# Substitutions in a minibinder against a bacterial plasmid stabilization protein

Target, a bacterial plasmid stabilization protein: MKYQIEYSRTAQKTLMKMPRNTAELIRQKIWEVADNPSQARNVKALHHEIAGYRLRVGDWRVFFDLVNGAPRVLAVTAIRSRGGAYK

Starting binder, 92 residues: HESVEELIQIMVKYAKARSSNLSPQQKELYNQFMQAVQDFLDFIDKARKSGTPPDERELERKLNRIGNSFFEFVMALGDFDYDFLEYLLDNL

The two are predicted to dock like this:
Amino acid sequence: MKYQIEYSRTAQKTLMKMPRNTAELIRQKIWEVADNPSQARNVKALHHEIAGYRLRVGDWRVFFDLVNGAPRVLAVTAIRSRGGAYK
Amino acid sequence: HESVEELIQIMVKYAKARSSNLSPQQKELYNQFMQAVQDFLDFIDKARKSGTPPDERELERKLNRIGNSFFEFVMALGDFDYDFLEYLLDNL
Repeated sequence: MKYQIEYSRTAQKTLMKMPRNTAELIRQKIWEVADNPSQARNVKALHHEIAGYRLRVGDWRVFFDLVNGAPRVLAVTAIRSRGGAYK
Repeated sequence: HESVEELIQIMVKYAKARSSNLSPQQKELYNQFMQAVQDFLDFIDKARKSGTPPDERELERKLNRIGNSFFEFVMALGDFDYDFLEYLLDNL
């Protein structure tokens, strides 16, 4: 069952500041998770964290929640790189 | 300072001007954005005809949907003034 994707303003700003090909890849991987979350790879369920799940895309980590409602929503709360602060 | 309706009109004009020769993915995102806009307009029109203020929570959800769908469409095009995109989204 497909989820609609929502980005926080923080996540949107992070995507706008990274290299375009990197942002395109991350957005594509998020779409793949939203299309079929039960078969998603590189996704880890998190415990006692600010989000329920984490998707790994290269050096980047996408934090998101799955909200089961009408509509079903994949809510991206933050996108962070492993190596520190980026512009 | 533009009103919310003025910002949405700017987004719609931008999207329509770039609606030719879209890839299947870009077309789907365009359609999602245009549907989000139509849903908002229908919601506002219903509130106007009933003479009552629109529900604030539902209004926020519809505006958030417009902003997110526009963001996705613009990112899929790949060649946009990101300062202007940020301005539109921050003021919606």

The target site combined a hydrophobic patch (Tyr7, Leu15, Met16) with basic residues (Arg9, Lys13, Arg20, Arg27), a strand edge and Trp31. Binder helix 3 covered the patch and strand, helix 4 lay along target Arg9, Lys13 and Met16, and helix 2 met target Trp31. All structures and effects on binding were computed, not measured in a laboratory.

Each mutant was made from the incumbent, the best design up to that point. Substituted residues always belong to the binder.

Mutant 1 had threonine in place of Ser20 and serine in place of Asp39, neither in lasting contact with the target. With these substitutions, predicted affinity rose, and the mutant became the incumbent. The new residues also lacked stable contacts, leaving the gain unexplained.

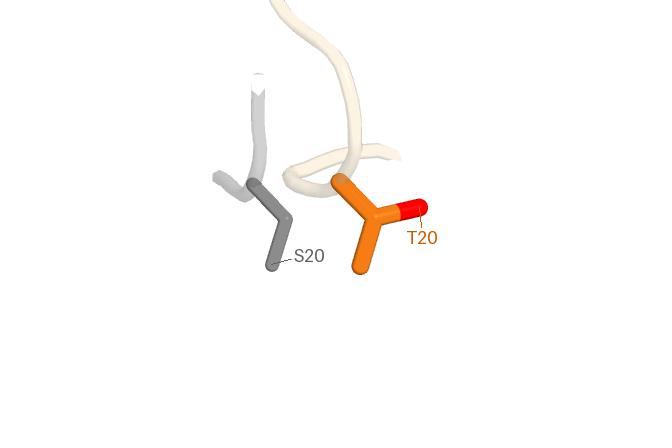
Threonine in place of Ser20, with no target residue in range; close-ups show old side chains in gray, new ones in orange and target residues in blue. Only one of the repeated predictions is pictured each time, with dashes for its possible hydrogen bonds; a bond that most other predictions lack is treated as absent in the text.

Mutant 2 had lysine in place of Leu85, which rested on target Met16 from helix 4. Its predicted affinity, compared with the incumbent's, was far lower. Lysine only grazed Met16, suggesting that this position needed a nonpolar side chain.

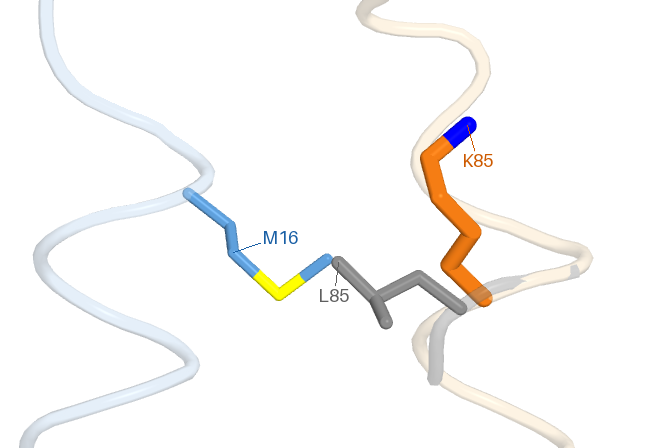
Lysine in place of Leu85, with target Met16.

Mutant 3 had phenylalanine in place of Asn68, a helix 3 residue that touched target Glu6 and hydrogen-bonded to the Tyr7 backbone. Modelled binding strength seemed far below the incumbent's. No reliable pose emerged, perhaps because a phenyl ring cannot supply that hydrogen bond.

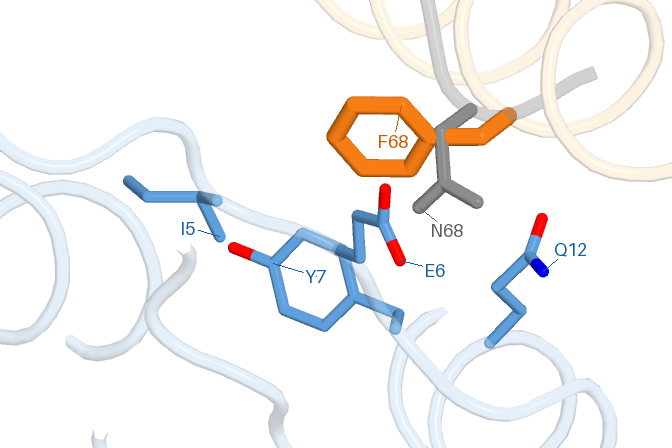
Phenylalanine in place of Asn68, with target Glu6 and Tyr7.

Mutant 4 had glutamine in place of Phe71 and asparagine in place of Glu72, both on helix 3. Phe71 had contacted target Tyr7, Gln12, Leu15 and Met16; Glu72 had engaged target Tyr7, Arg27 and Trp31. The pair was predicted to be strongly affinity-lowering. The pose was uncertain; losing the ring was a plausible but unisolated cause.

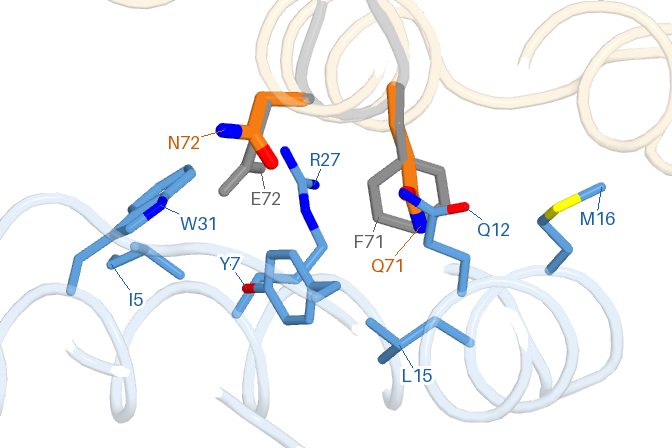
Glutamine in place of Phe71 and asparagine in place of Glu72, overlaid on the earlier pose, with target Tyr7, Met16 and Arg27.

Mutant 5 had tyrosine in place of Asn68, arginine in place of Glu86 and phenylalanine in place of Leu89. The originals had met the target's strand, Lys13 and Arg9, respectively. With these changes, predicted affinity fell sharply. The binder could not be placed reliably; aromatic bulk or repulsion from Lys13 may have contributed.

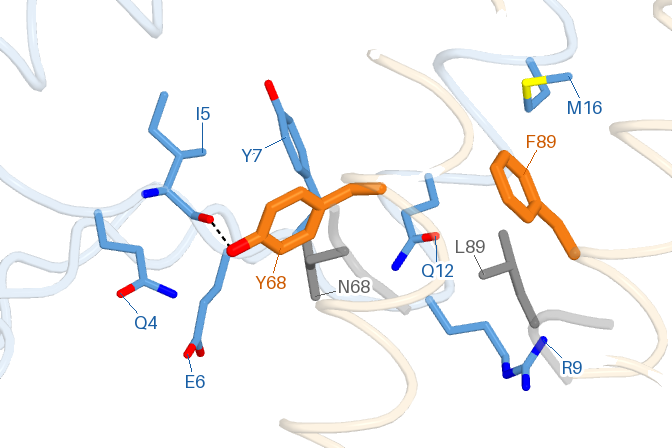
Tyrosine in place of Asn68 and phenylalanine in place of Leu89, with target Glu6, Tyr7 and Arg9.

Mutant 6 had tyrosine in place of Glu86, which formed a salt bridge from helix 4 to target Lys13. Its computed affinity was lower than the incumbent's. Tyrosine hydrogen-bonded to Lys13, but binder Asp90 also lost its bridge to that lysine. The bulky ring may have compensated poorly for the lost pairings.

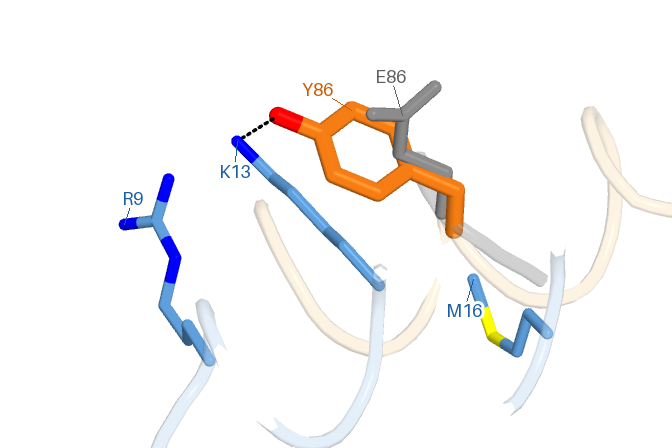
Tyrosine in place of Glu86, with target Arg9, Lys13 and Met16.

Mutant 7 had valine in place of Leu89, which lay against target Arg9. Predicted binding seemed weaker than the incumbent's. Valine touched target Arg9 and Gln12 and made a backbone hydrogen bond to Arg9, but binder Asp90 lost its Arg9 salt bridge, possibly the greater cost.

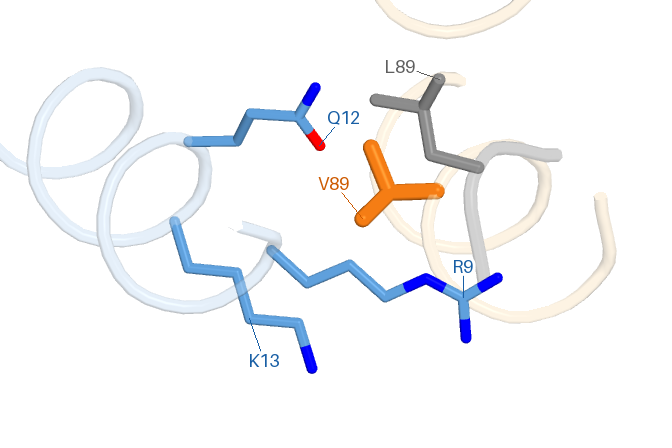
Valine in place of Leu89, with target Arg9, Gln12 and Lys13.

Mutant 8 had leucine in place of both Asn64, which lacked stable contacts, and Phe71, on the hydrophobic patch. It was modelled as strongly affinity-lowering. Leu64 reached target Glu6, while Leu71 kept target Gln12 and Met16 but lost Tyr7 and Leu15. Poorer coverage of the patch may have mattered.

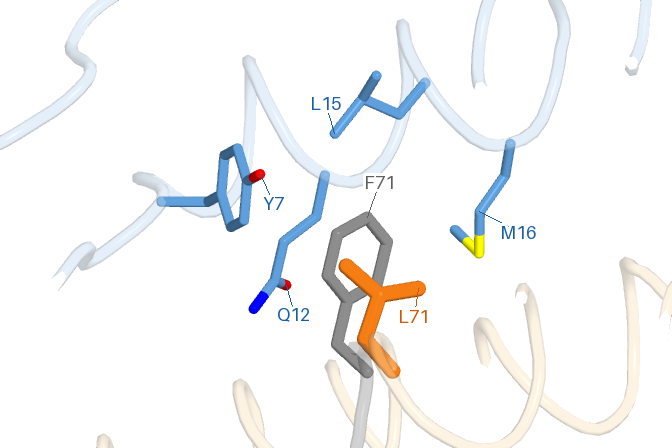
Leucine in place of Phe71, with target Tyr7, Gln12, Leu15 and Met16.

Mutant 9 had leucine in place of Glu72, glutamate in place of Leu77 and tryptophan in place of Gly78. Glu72 had bonded to target Arg27 and Trp31; the others had brushed target Arg20. With these substitutions, predicted affinity fell steeply. Trp78 engaged Arg20, but Leu72 retained only target Tyr7 and Glu77 found no partner. Lost polar bonds or a distorted loop could have been responsible.

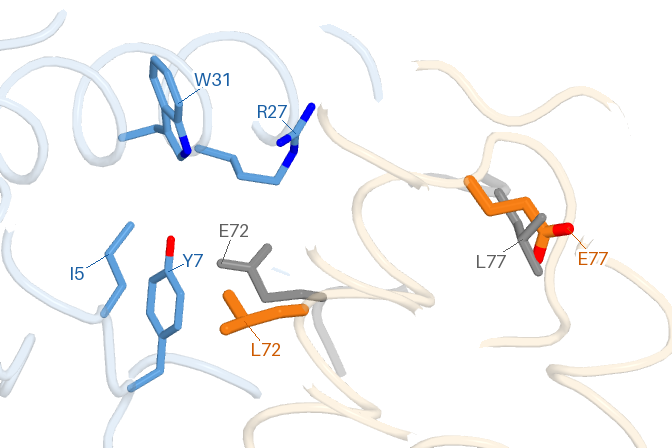
Leucine in place of Glu72 and glutamate in place of Leu77, with target Tyr7, Arg27 and Trp31.

Mutant 10 had methionine in place of Ala76, which grazed target Arg27 from helix 3. Its expected affinity was below the incumbent's. Methionine added no contact, and binder Glu72 stopped packing against target Trp31, suggesting that the extra bulk disturbed its neighbours.

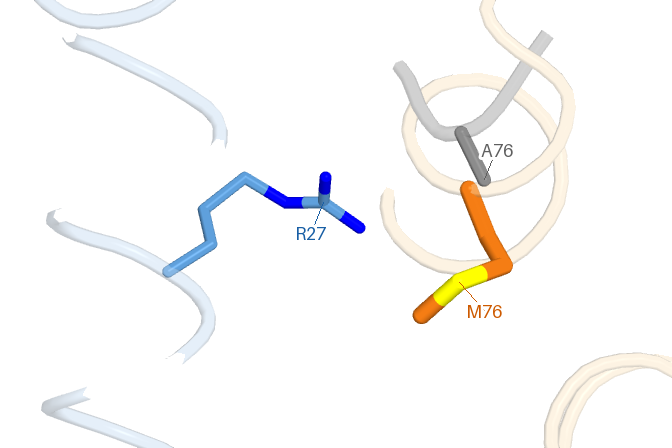
Methionine in place of Ala76, with target Arg27.

Mutant 11 had valine in place of Arg65, which touched target Gln4 from helix 3. Predicted binding strength seemed about level with that of the incumbent, which was retained. Valine made no lasting contact, so the Gln4 packing probably contributed little.

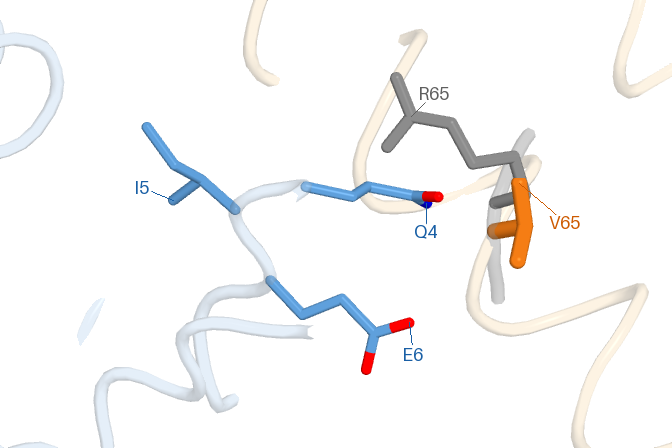
Valine in place of Arg65, with target Gln4, Ile5 and Glu6.

Mutant 12 had only leucine in place of Phe71, on the hydrophobic patch. It was predicted to be strongly affinity-lowering. Contacts with target Tyr7 and Leu15 vanished again, implying that hydrophobicity was insufficient without the ring's reach.

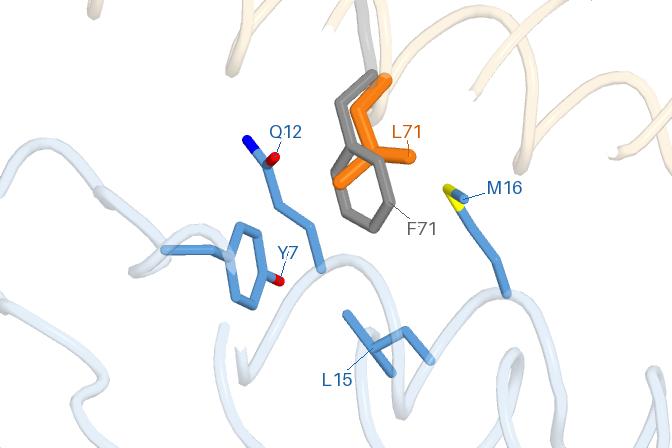
Leucine in place of Phe71, with target Tyr7, Gln12, Leu15 and Met16.

Mutant 13 had glutamine in place of Asn68, the partner of target Glu6 and the Tyr7 backbone. With this substitution, predicted affinity rose, and the mutant became the incumbent. Glutamine kept both contacts, and binder Arg65 gained a salt bridge to Glu6. The longer amide may have improved spacing along the strand.

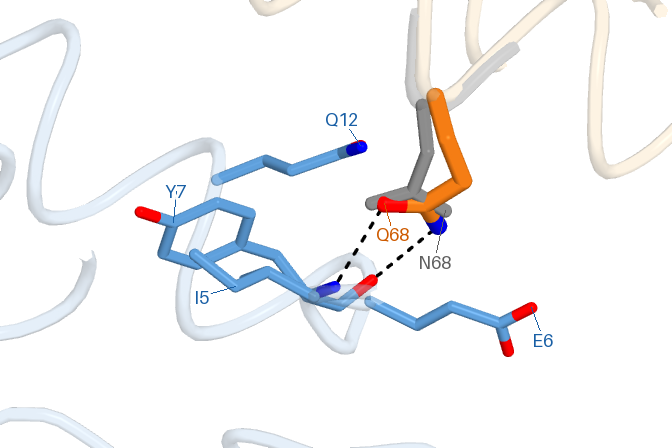
Glutamine in place of Asn68, with target Glu6 and Tyr7.

Mutant 14 had serine in place of Gly51, aspartate in place of Tyr82 and isoleucine in place of Leu89. Gly51 lay off the interface, Tyr82 covered target Met16 and Lys17, and Leu89 now only skimmed target Arg9 and Gln12. Computed affinity was far below the incumbent's. Ile89 touched Arg9, and Asp82 paired with target Arg20, possibly a poor exchange for the ring's packing.

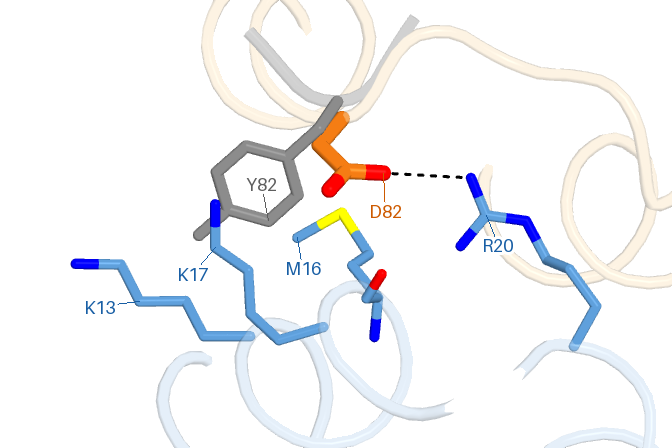
Aspartate in place of Tyr82, with target Met16, Lys17 and Arg20.

Mutant 15 had asparagine in place of Tyr82, lysine in place of Glu86 and valine in place of Leu89, residues facing target Met16, Lys13 and Arg9, respectively. Modelled binding seemed far weaker than the incumbent's. No dependable pose resulted; reduced packing and charge repulsion were both plausible causes.

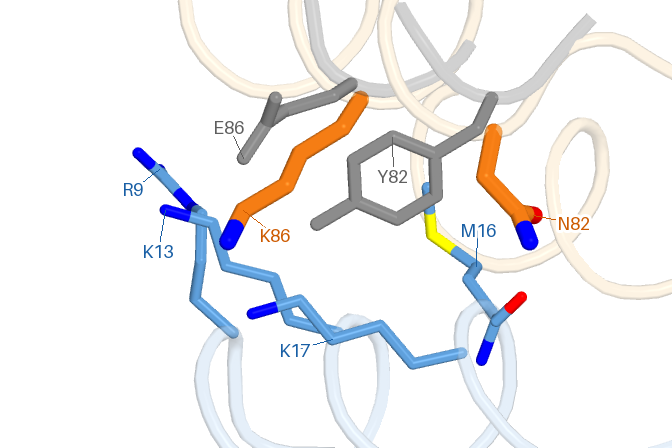
Asparagine in place of Tyr82 and lysine in place of Glu86, overlaid on the earlier pose, with target Lys13, Met16 and Lys17.

Mutant 16 had glycine in place of Asn21, a loop residue without stable target contact. It was predicted to be affinity-lowering. Glycine likewise found no partner, and binder Glu72 regained packing against target Tyr7, so the contacts did not explain the decline.

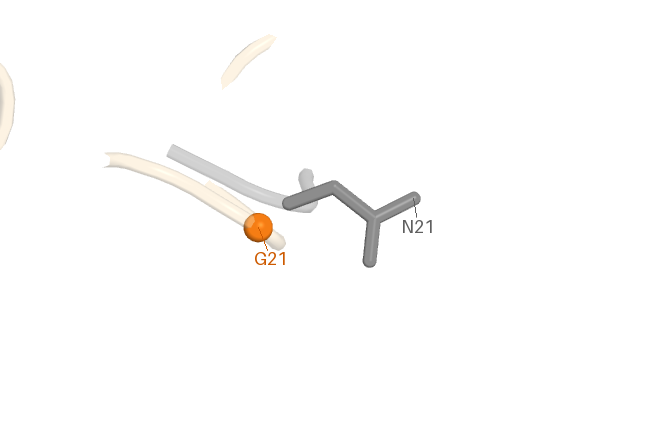
Glycine in place of Asn21, with no target residue in range.

Mutant 17 had histidine in place of Leu89, which lightly touched target Arg9 and Gln12. With this change, predicted affinity fell sharply. Histidine hydrogen-bonded to Arg9, but binder Arg65 lost target Gln4 and Glu6, and binder Glu86 stopped packing against target Lys13. The ring may have shifted how the binder sat.

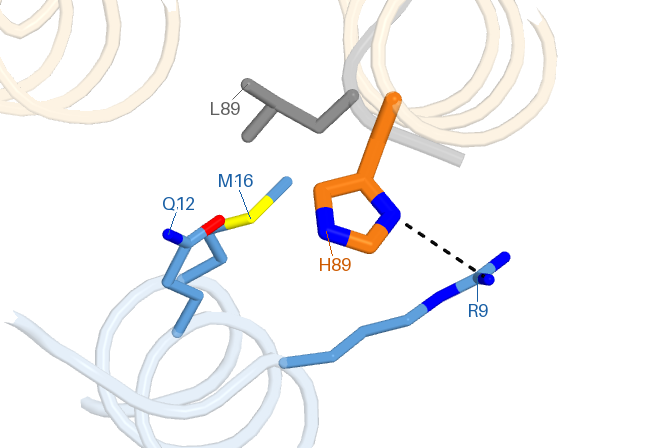
Histidine in place of Leu89, with target Arg9, Gln12 and Met16.

Mutant 18 had serine in place of Gly51, off the interface, and asparagine in place of both Glu72 and Glu86, the salt-bridge partners of target Arg27 and Lys13. Its predicted affinity was higher than the incumbent's, and all three substitutions were kept. Asn72 hydrogen-bonded to the target Ile5 backbone, while Asn86 bonded to target Arg9 and touched Met16. Binder Gln25 gained hydrogen bonds to target Arg27 and Gln28, and binder Glu28 paired with target Lys2. These contacts apparently outweighed the lost bridges, although no single substitution could be credited.

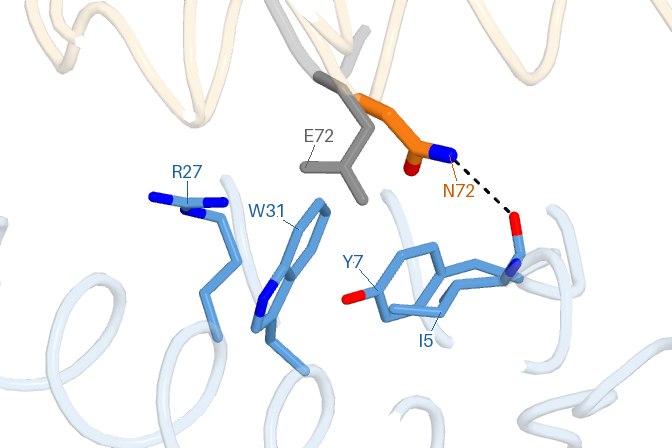
Asparagine in place of Glu72, with target Ile5, Tyr7, Arg27 and Trp31.

Mutant 18 was the best design overall, carrying Thr20, Ser39, Ser51, Gln68, Asn72 and Asn86. Its interface was modelled with confidence, and its predicted binding far exceeded that of the starting binder.

Final binder: HESVEELIQIMVKYAKARSTNLSPQQKELYNQFMQAVQSFLDFIDKARKSSTPPDERELERKLNRIGQSFFNFVMALGDFDYDFLNYLLDNL

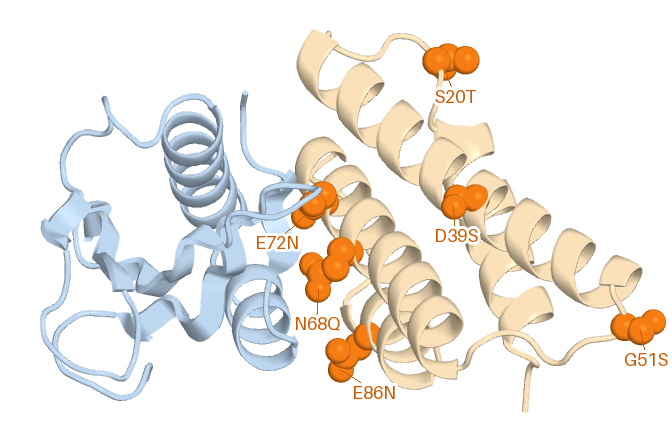
The final complex, with the target in pale blue, the binder in pale orange and side chains differing from the start as orange spheres.

The predictions favored a hydrophobic centre on the binder: aromatic Phe71 spanning target Tyr7, Leu15 and Met16, with binder Met75, Tyr82 and Leu85 around that methionine. At the target's strand they favored amides that bond to backbone, namely binder Gln68 and, within a combined change, Asn72. Near target Arg9, the preferred design held Asn86, Leu89 and acidic Asp90, while binder Asp79 paired with target Arg20 and helix 2 covered target Trp31. The predictions disfavored an aromatic ring at binder position 68, a smaller residue at 71, methionine at 76, lysine at 85, tyrosine at 86, and valine or histidine at 89. Small polar residues at 82 and positive charge at 86 also appeared unfavorable, though only in combined substitutions.